User: What surface does this 69-residue minibinder cover on its target, an RNA 2',3'-cyclic phosphodiesterase from the Patescibacteria group?

Target: MINKKRVFIALPFPDEFKTQLREAIFELKEKLPELRWLPEENWHITLVPPNDLSDAEIQETKQFIESGLNFKKFEIVSSKIILGPPGKPENNMVWLVFKNSGEFFELRNQLNGLLGNLENLETRPGNIHATLAKFREFNKPAFEELAFQRDFIADRIEIWESRLFSSGSVFNNLASINLL

Starting binder: SLEELIAETLRIAEEGLDPEEAKAFVKAFGEAVGEILRENKDPKVRINKVFNIKGALVRIVVRKRRGLN

Predicted structure:
């Protein structure tokens, strides 16, 4: 039986942005300790959702991207922290939401084209977001939004392995591919 | 730009496929691009459809290279 890993493609945050975000949510985390706050090493924006891949398929995926992706660095700008997904009565997450970015959606579309063999690809416009916390309904917090407007240069994408433990997900970086 | 995408796709085919395969691809790709331009007026849709062809070509070329190694 070929061993498969749960693998996704992430747009990671640079250290300065993580520091700014950590400082911005410090008081919120103190007021809401009952939420399952993700560690900052897990923060990311998902470009390609999880697929179960063997080691050979992971290497192949890396090679498809390295051979076919020719995409420039771009600026991405956060907007606010909200309960998410928005527009649903049973939201169960705290999201950092980013301003719409044509470059982000084009990058995702190019990855979808290069990785068209994968079963799970995201094509919906949706909200550009990063998950900061998860919660069960009985812990739903009483806040609506917190402004957080900071920018960074998206200068690489990464292939991450996701492993699930009772305490939460652990993500391991398998590969980094620089943008131009 | 769409022109750069087309040029890059042709280069990948010529460098990655056998000469007969490359000739067949170039002909089929030219016809496909023509159809894409006739059927779609939105530049974003045009680029996306051509990039899907490039993606399929990249996967073919990468897999041939791995089989030759």
């Amino acid at each position: 039986m070929i061993n498969k890993k749960r693998v996704f493609i992430a747009l990671p945050f640079p250290d300065e942005f993580k520091t700014q975000l950590r400082e911005a949510i410090f008081e919120l985390k103190e007021k809401l300790p009952e939420l399952r706050w993700l560690p900052e090493e897990n923060w990311h924006i998902t470009l390609v959702p999880p697929n179960d891949l063997s080691d050979a398929e992971i290497q192949e995926t890396k090679q498809f991207i390295e051979s076919g992706l020719n995409f420039k660095k771009f600026e991405i700008v956060s907007s606010k922290i909200i309960l998410g997904p928005p527009g649903k009565p049973e939201n169960n997450m705290v999201w950092l939401v980013f301003k719409n970015s044509g470059e982000f959606f084009e990058l995702r579309n190019q990855l979808n084209g290069l990785l068209g063999n994968l079963e799970n690809l995201e094509t919906r416009p949706g909200n550009i977001h990063a998950t900061l916390a998860k919660f069960r309904e009985f812990n739903k917090p009483a806040f609506e939004e917190l402004a957080f407007q900071r920018d960074f240069i998206a200068d690489r994408i990464e292939i991450w392995e996701s492993r699930l433990f009772s305490s939460g997900s652990v993500f391991n970086n398998l590969a980094s591919i620089n943008l131009l | 730009s769409l022109e750069e995408l087309i040029a890059e796709t042709l280069r990948i085919a010529e460098e990655g496929l056998d000469p007969e395969e490359a000739k067949a691809f170039v002909k089929a790709f030219g016809e496909a691009v023509g159809e894409i331009l006739r059927e779609n007026k939105d530049p974003k849709v045009r680029i996306n459809k051509v990039f899907n062809i490039k993606g399929a070509l990249v996967r073919i070329v990468v897999r041939k290279r791995r089989g030759l190694n």

Advisor: The binder's third helix lies across two helical stretches of the target, around E60 to G68 and Q110 to L114, and the loop holding G116 and N117. All structures and outcomes here are computed, so real binding may differ.

User: Is G55→P + R63→E favourable or unfavourable for binding?

Advisor: Strongly unfavourable in the prediction, with no reliable pose. Binder G55 originally grazes the target's G113 and L114, while R63 forms a salt bridge with its E60. Proline could distort the helix and glutamate could repel E60, so either may be responsible.

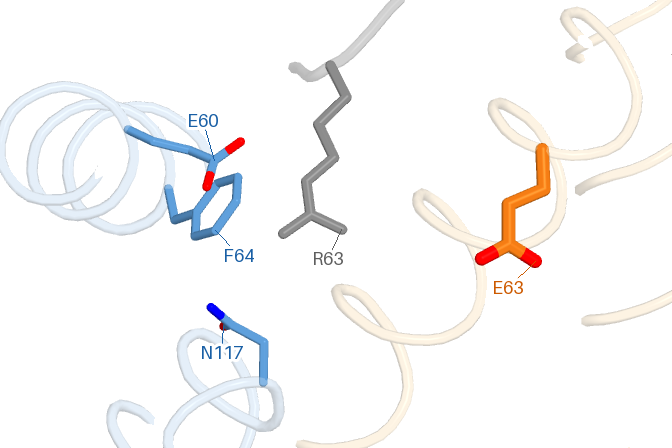
R63→E overlaid on the earlier pose near target E60, F64 and N117, with the old side chain gray, the new one orange and target residues blue. Here and below, any dashes link polar atoms that lie close in one sampled model; some don't hold up in repeat predictions, and the text doesn't count them.

User: Would swapping the running best for G55→Y + R66→W improve our hit?

Advisor: No, it is a large predicted setback, and the binder's placement becomes uncertain. Tyrosine may not fit where glycine sits, and tryptophan gives up binder R66's hydrogen bond to target Q63. The two effects cannot be separated.

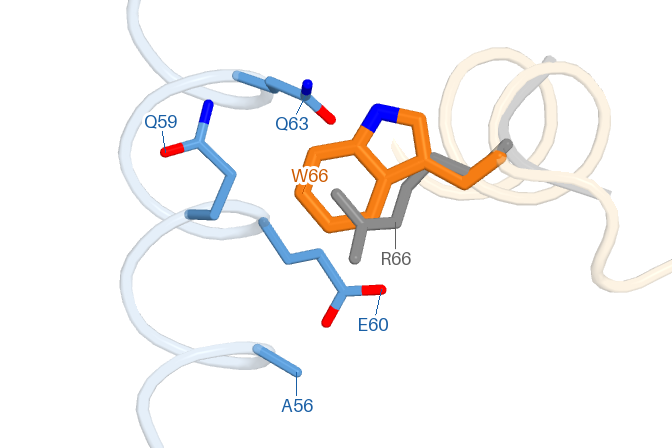
R66→W overlaid on the earlier pose near target E60 and Q63.

User: Does the I47→K variant gain or lose affinity?

Advisor: Neither; predicted affinity is about unchanged. Isoleucine only brushes target E106, whereas lysine forms a salt bridge with it. Binder F51 also picks up E106 but loses target L114, which may cancel any gain. The starting design remains the running best.

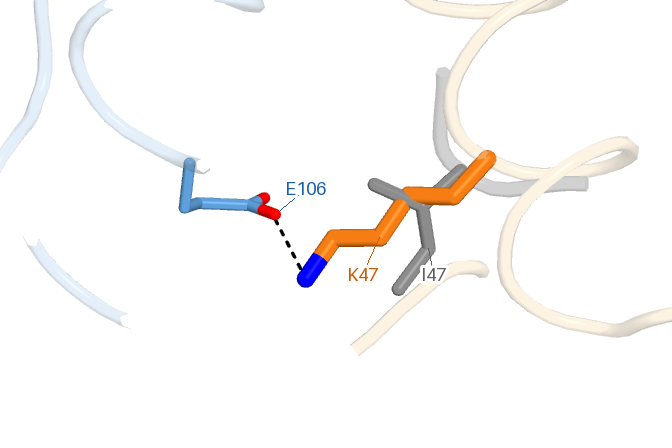
I47→K beside target E106.

User: Any binding benefit from R63→V?

Advisor: None. It is a major predicted liability, leaving no dependable pose. Valine has neither the reach nor the charge to pair with target E60, which suggests that the arginine's salt bridge helps anchor the helix.

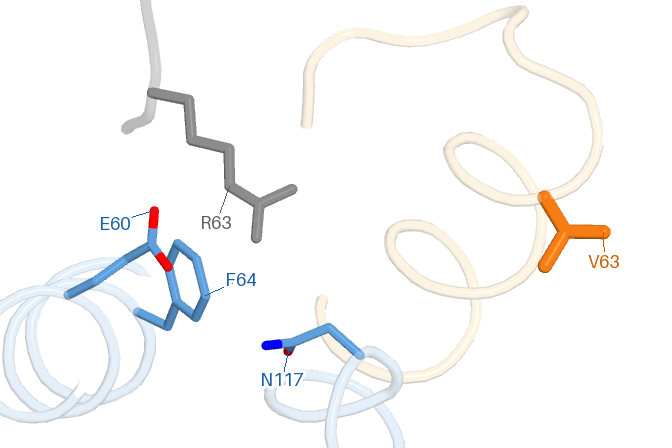
R63→V overlaid on the earlier pose near target E60, F64 and N117.

User: What happens to binding with V58→I + R59→D?

Advisor: Modelled binding gets much weaker, with no convincing pose. Binder V58 normally nestles against target F64, S67, G68 and L114. Binder R59 lies against F64, G116 and N117 and hydrogen-bonds to the backbone of G113 and L114. Aspartate cannot donate those bonds, though isoleucine might also crowd its site.

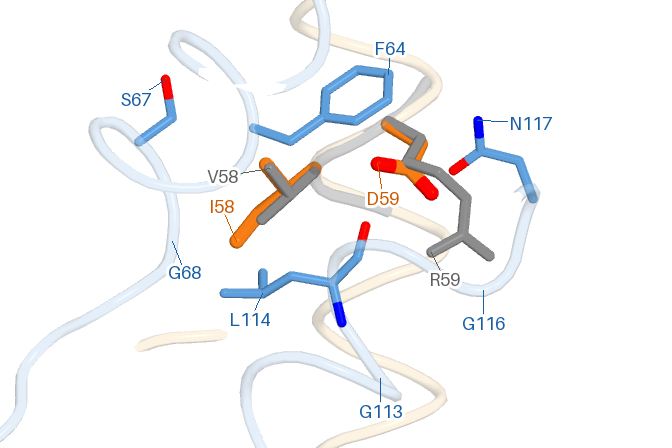
V58→I + R59→D overlaid on the earlier pose near target F64, S67, G113 and L114.

User: Is F51→I favourable or unfavourable?

Advisor: Very unfavourable by prediction, and the complex loses its defined pose. The binder's phenylalanine covers target Q110, G113 and L114. A smaller, branched side chain probably cannot replace that broad, flat surface.

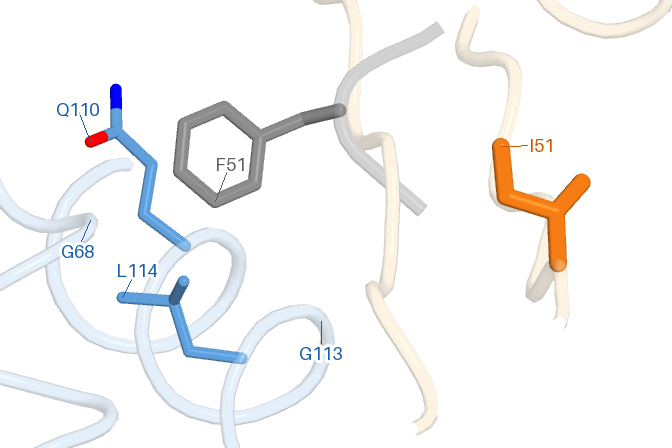
F51→I overlaid on the earlier pose near target Q110, G113 and L114.

User: Would moving to F51→W + R65→S be an improvement?

Advisor: No, it is predicted to be a lateral change and is not kept. Tryptophan covers the same three target residues and adds a hydrogen bond to the Q110 backbone. Serine drops binder R65's hydrogen bond to target S67, and binder V58 loses S67 too. An aromatic ring seems to suit position 51, although gains and losses may offset here.

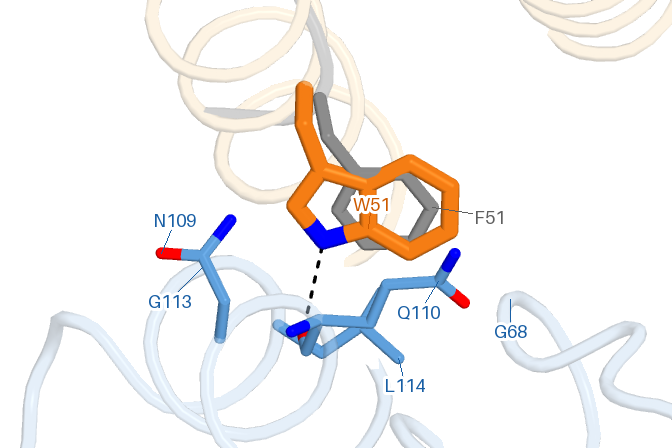
F51→W beside target Q110, G113 and L114.

User: Does T9→I + R66→L gain or lose affinity?

Advisor: It gains predicted affinity and becomes the running best. Leucine still rests against target E60 but gives up the hydrogen bond to Q63. Binder N48 gains a hydrogen bond to target N109, while V58 loses touch with target S67. Position 9, in the binder's first helix, has no stable target contact before or after, so any effect there is probably indirect. Neither edit can take the credit alone.

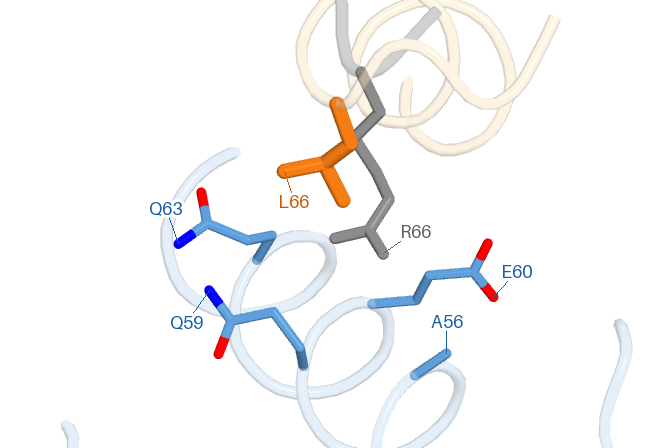
R66→L beside target E60 and Q63.

User: Any benefit from adding F51→W + R59→K?

Advisor: None; the pair is expected to be a serious liability. Tryptophan again bonds to the target's Q110 backbone, though it misses G113. Lysine retains only target F64, losing G116, N117 and both backbone hydrogen bonds. Since W51 is tolerated in another pairing, lysine is the likelier cause: positive charge alone may not replace arginine's forked, hydrogen-bonding tip.

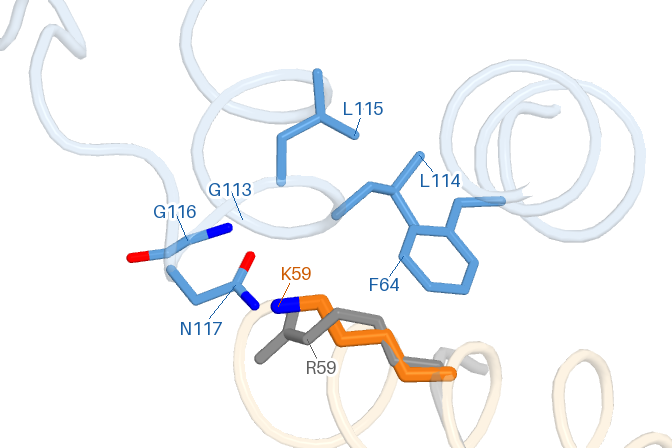
R59→K beside target F64, G113, L114, G116 and N117.

User: What happens if we go with L68→Y?

Advisor: Nothing much; computed binding is roughly unchanged, so leucine stays. This position in the binder's terminal loop leans on target E60 with either side chain, and the ring finds no new partner.

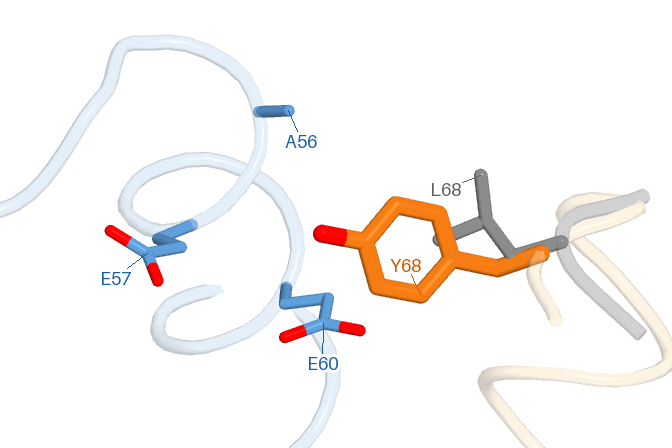
L68→Y beside target A56, E57 and E60.

User: Is R59→W favourable or unfavourable?

Advisor: It is predicted to be highly unfavourable, with no trustworthy placement. Tryptophan offers bulk, but probably cannot reproduce arginine's hydrogen bonds to the backbone of target G113 and L114. This single edit shows how much the model depends on binder R59.

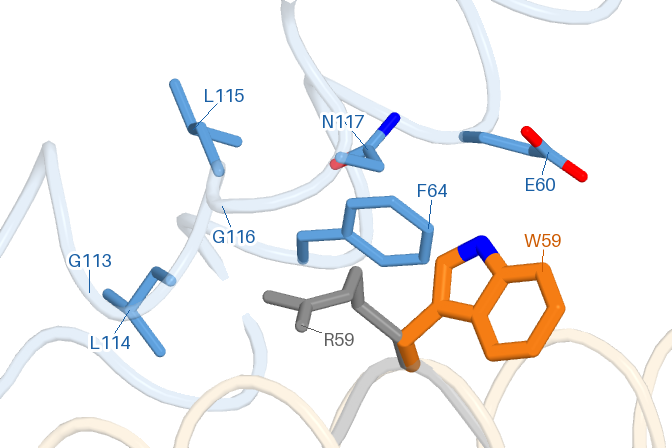
R59→W overlaid on the earlier pose near target F64, G113 and L114.

User: Would V62→I + R63→K improve on the running best?

Advisor: No, it is a predicted setback. Isoleucine keeps valine's contacts with target Q63 and F64 and adds S67. Lysine, however, loses the salt bridge and only skims target E60 and F64. The hydrogen bonds from binder N48 to target N109 and binder R65 to target S67 also disappear. The lost bridge is a plausible cause, but isoleucine may contribute.

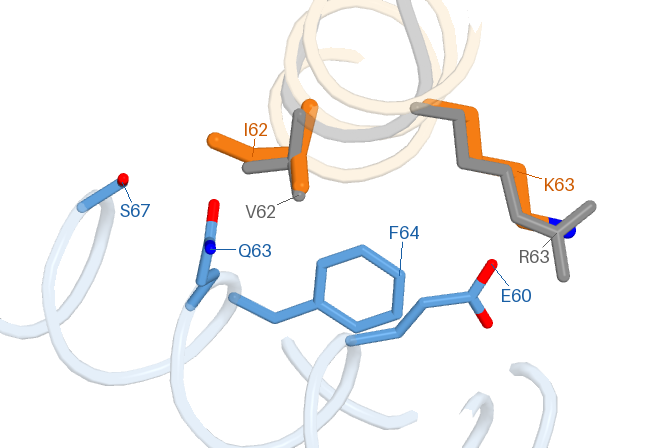
V62→I + R63→K beside target E60, Q63, F64 and S67.

User: Does the L66→N variant gain or lose affinity?

Advisor: It loses a great deal of predicted affinity, and no clear pose emerges. Leucine, like the original arginine, has a hydrocarbon stretch to lay against target E60. Short, polar asparagine offers little of that and is also less inclined to form a helix, either of which could matter.

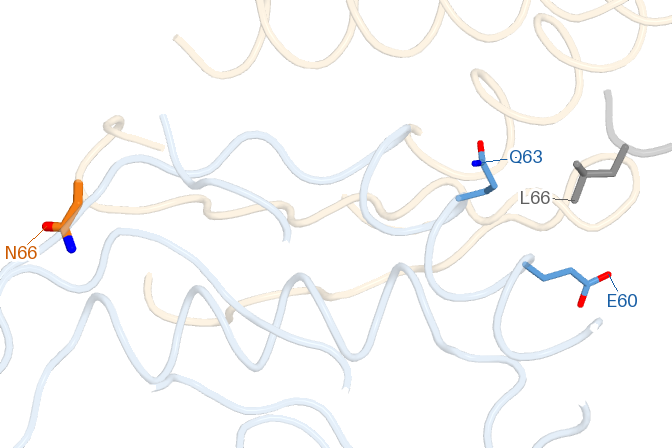
L66→N overlaid on the earlier pose near target E60 and Q63.

User: Any binding benefit from I47→Y?

Advisor: Yes, a predicted benefit, making this the running best. Isoleucine has no lasting target contact at this stage, and tyrosine only lightly touches target E106 and Q110. Meanwhile, binder N48 loses its bond to target N109, and F51 loses target G113. These contacts do not explain the gain.

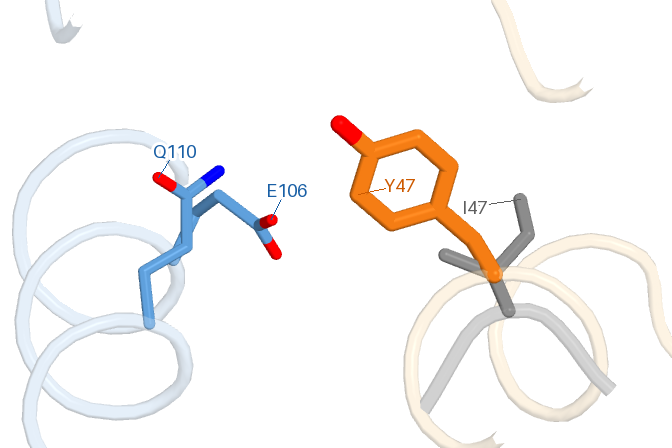
I47→Y beside target E106 and Q110.

User: What happens to binding with R59→V + R63→K?

Advisor: It is expected to weaken sharply, with no settled pose, so the running best stands. Valine cannot make binder R59's bonds to the target backbone, and lysine may again fail to hold target E60. Both arginines change together, so their shares are unknown.

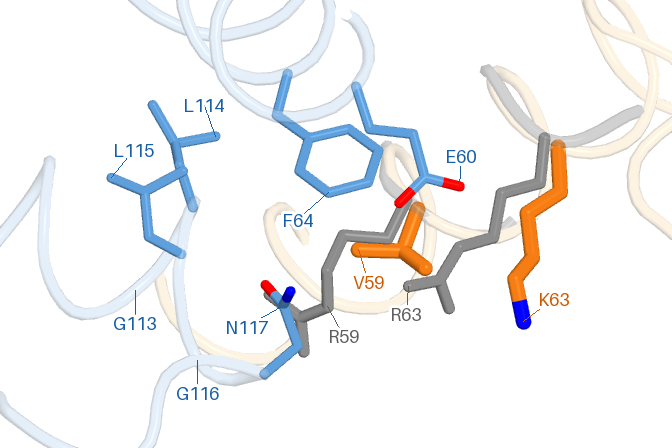
R59→V + R63→K overlaid on the earlier pose near target E60, F64, G113 and L114.

User: Which design comes out best overall?

Advisor: The one carrying T9→I + I47→Y + R66→L. It is predicted to bind far better than the start, with a confidently modelled interface.

Final binder: SLEELIAEILRIAEEGLDPEEAKAFVKAFGEAVGEILRENKDPKVRYNKVFNIKGALVRIVVRKRLGLN

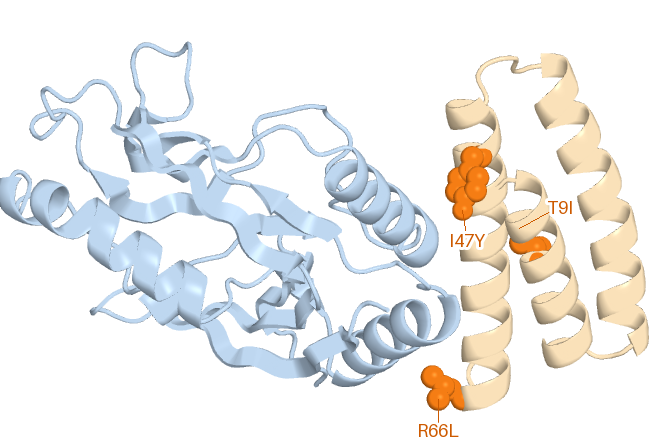
The final complex, with the target pale blue, the binder pale orange and side chains that differ from the start as orange spheres.

User: What does this target want from a binder?

Advisor: The predictions favour a helix with arginine at 59, bonding to the backbone of target G113 and L114, arginine at 63, pairing with target E60, and an aromatic ring at 51 over target Q110 and L114. Binder V58 and V62 supply nonpolar packing around target F64. Further hydrogen bonds in the final model join binder E8, K54 and R65 to target N70, the G68 backbone and S67, respectively.

They also favour tyrosine at 47 and leucine at 66 together with isoleucine at 9, although none of these holds a firm target contact in the final model. They argue against replacing R59 or R63, even with lysine, and against isoleucine at 51 or asparagine at 66. Proline and tyrosine at 55 appear only in paired edits, both of which fare badly, so glycine is the cautious choice there.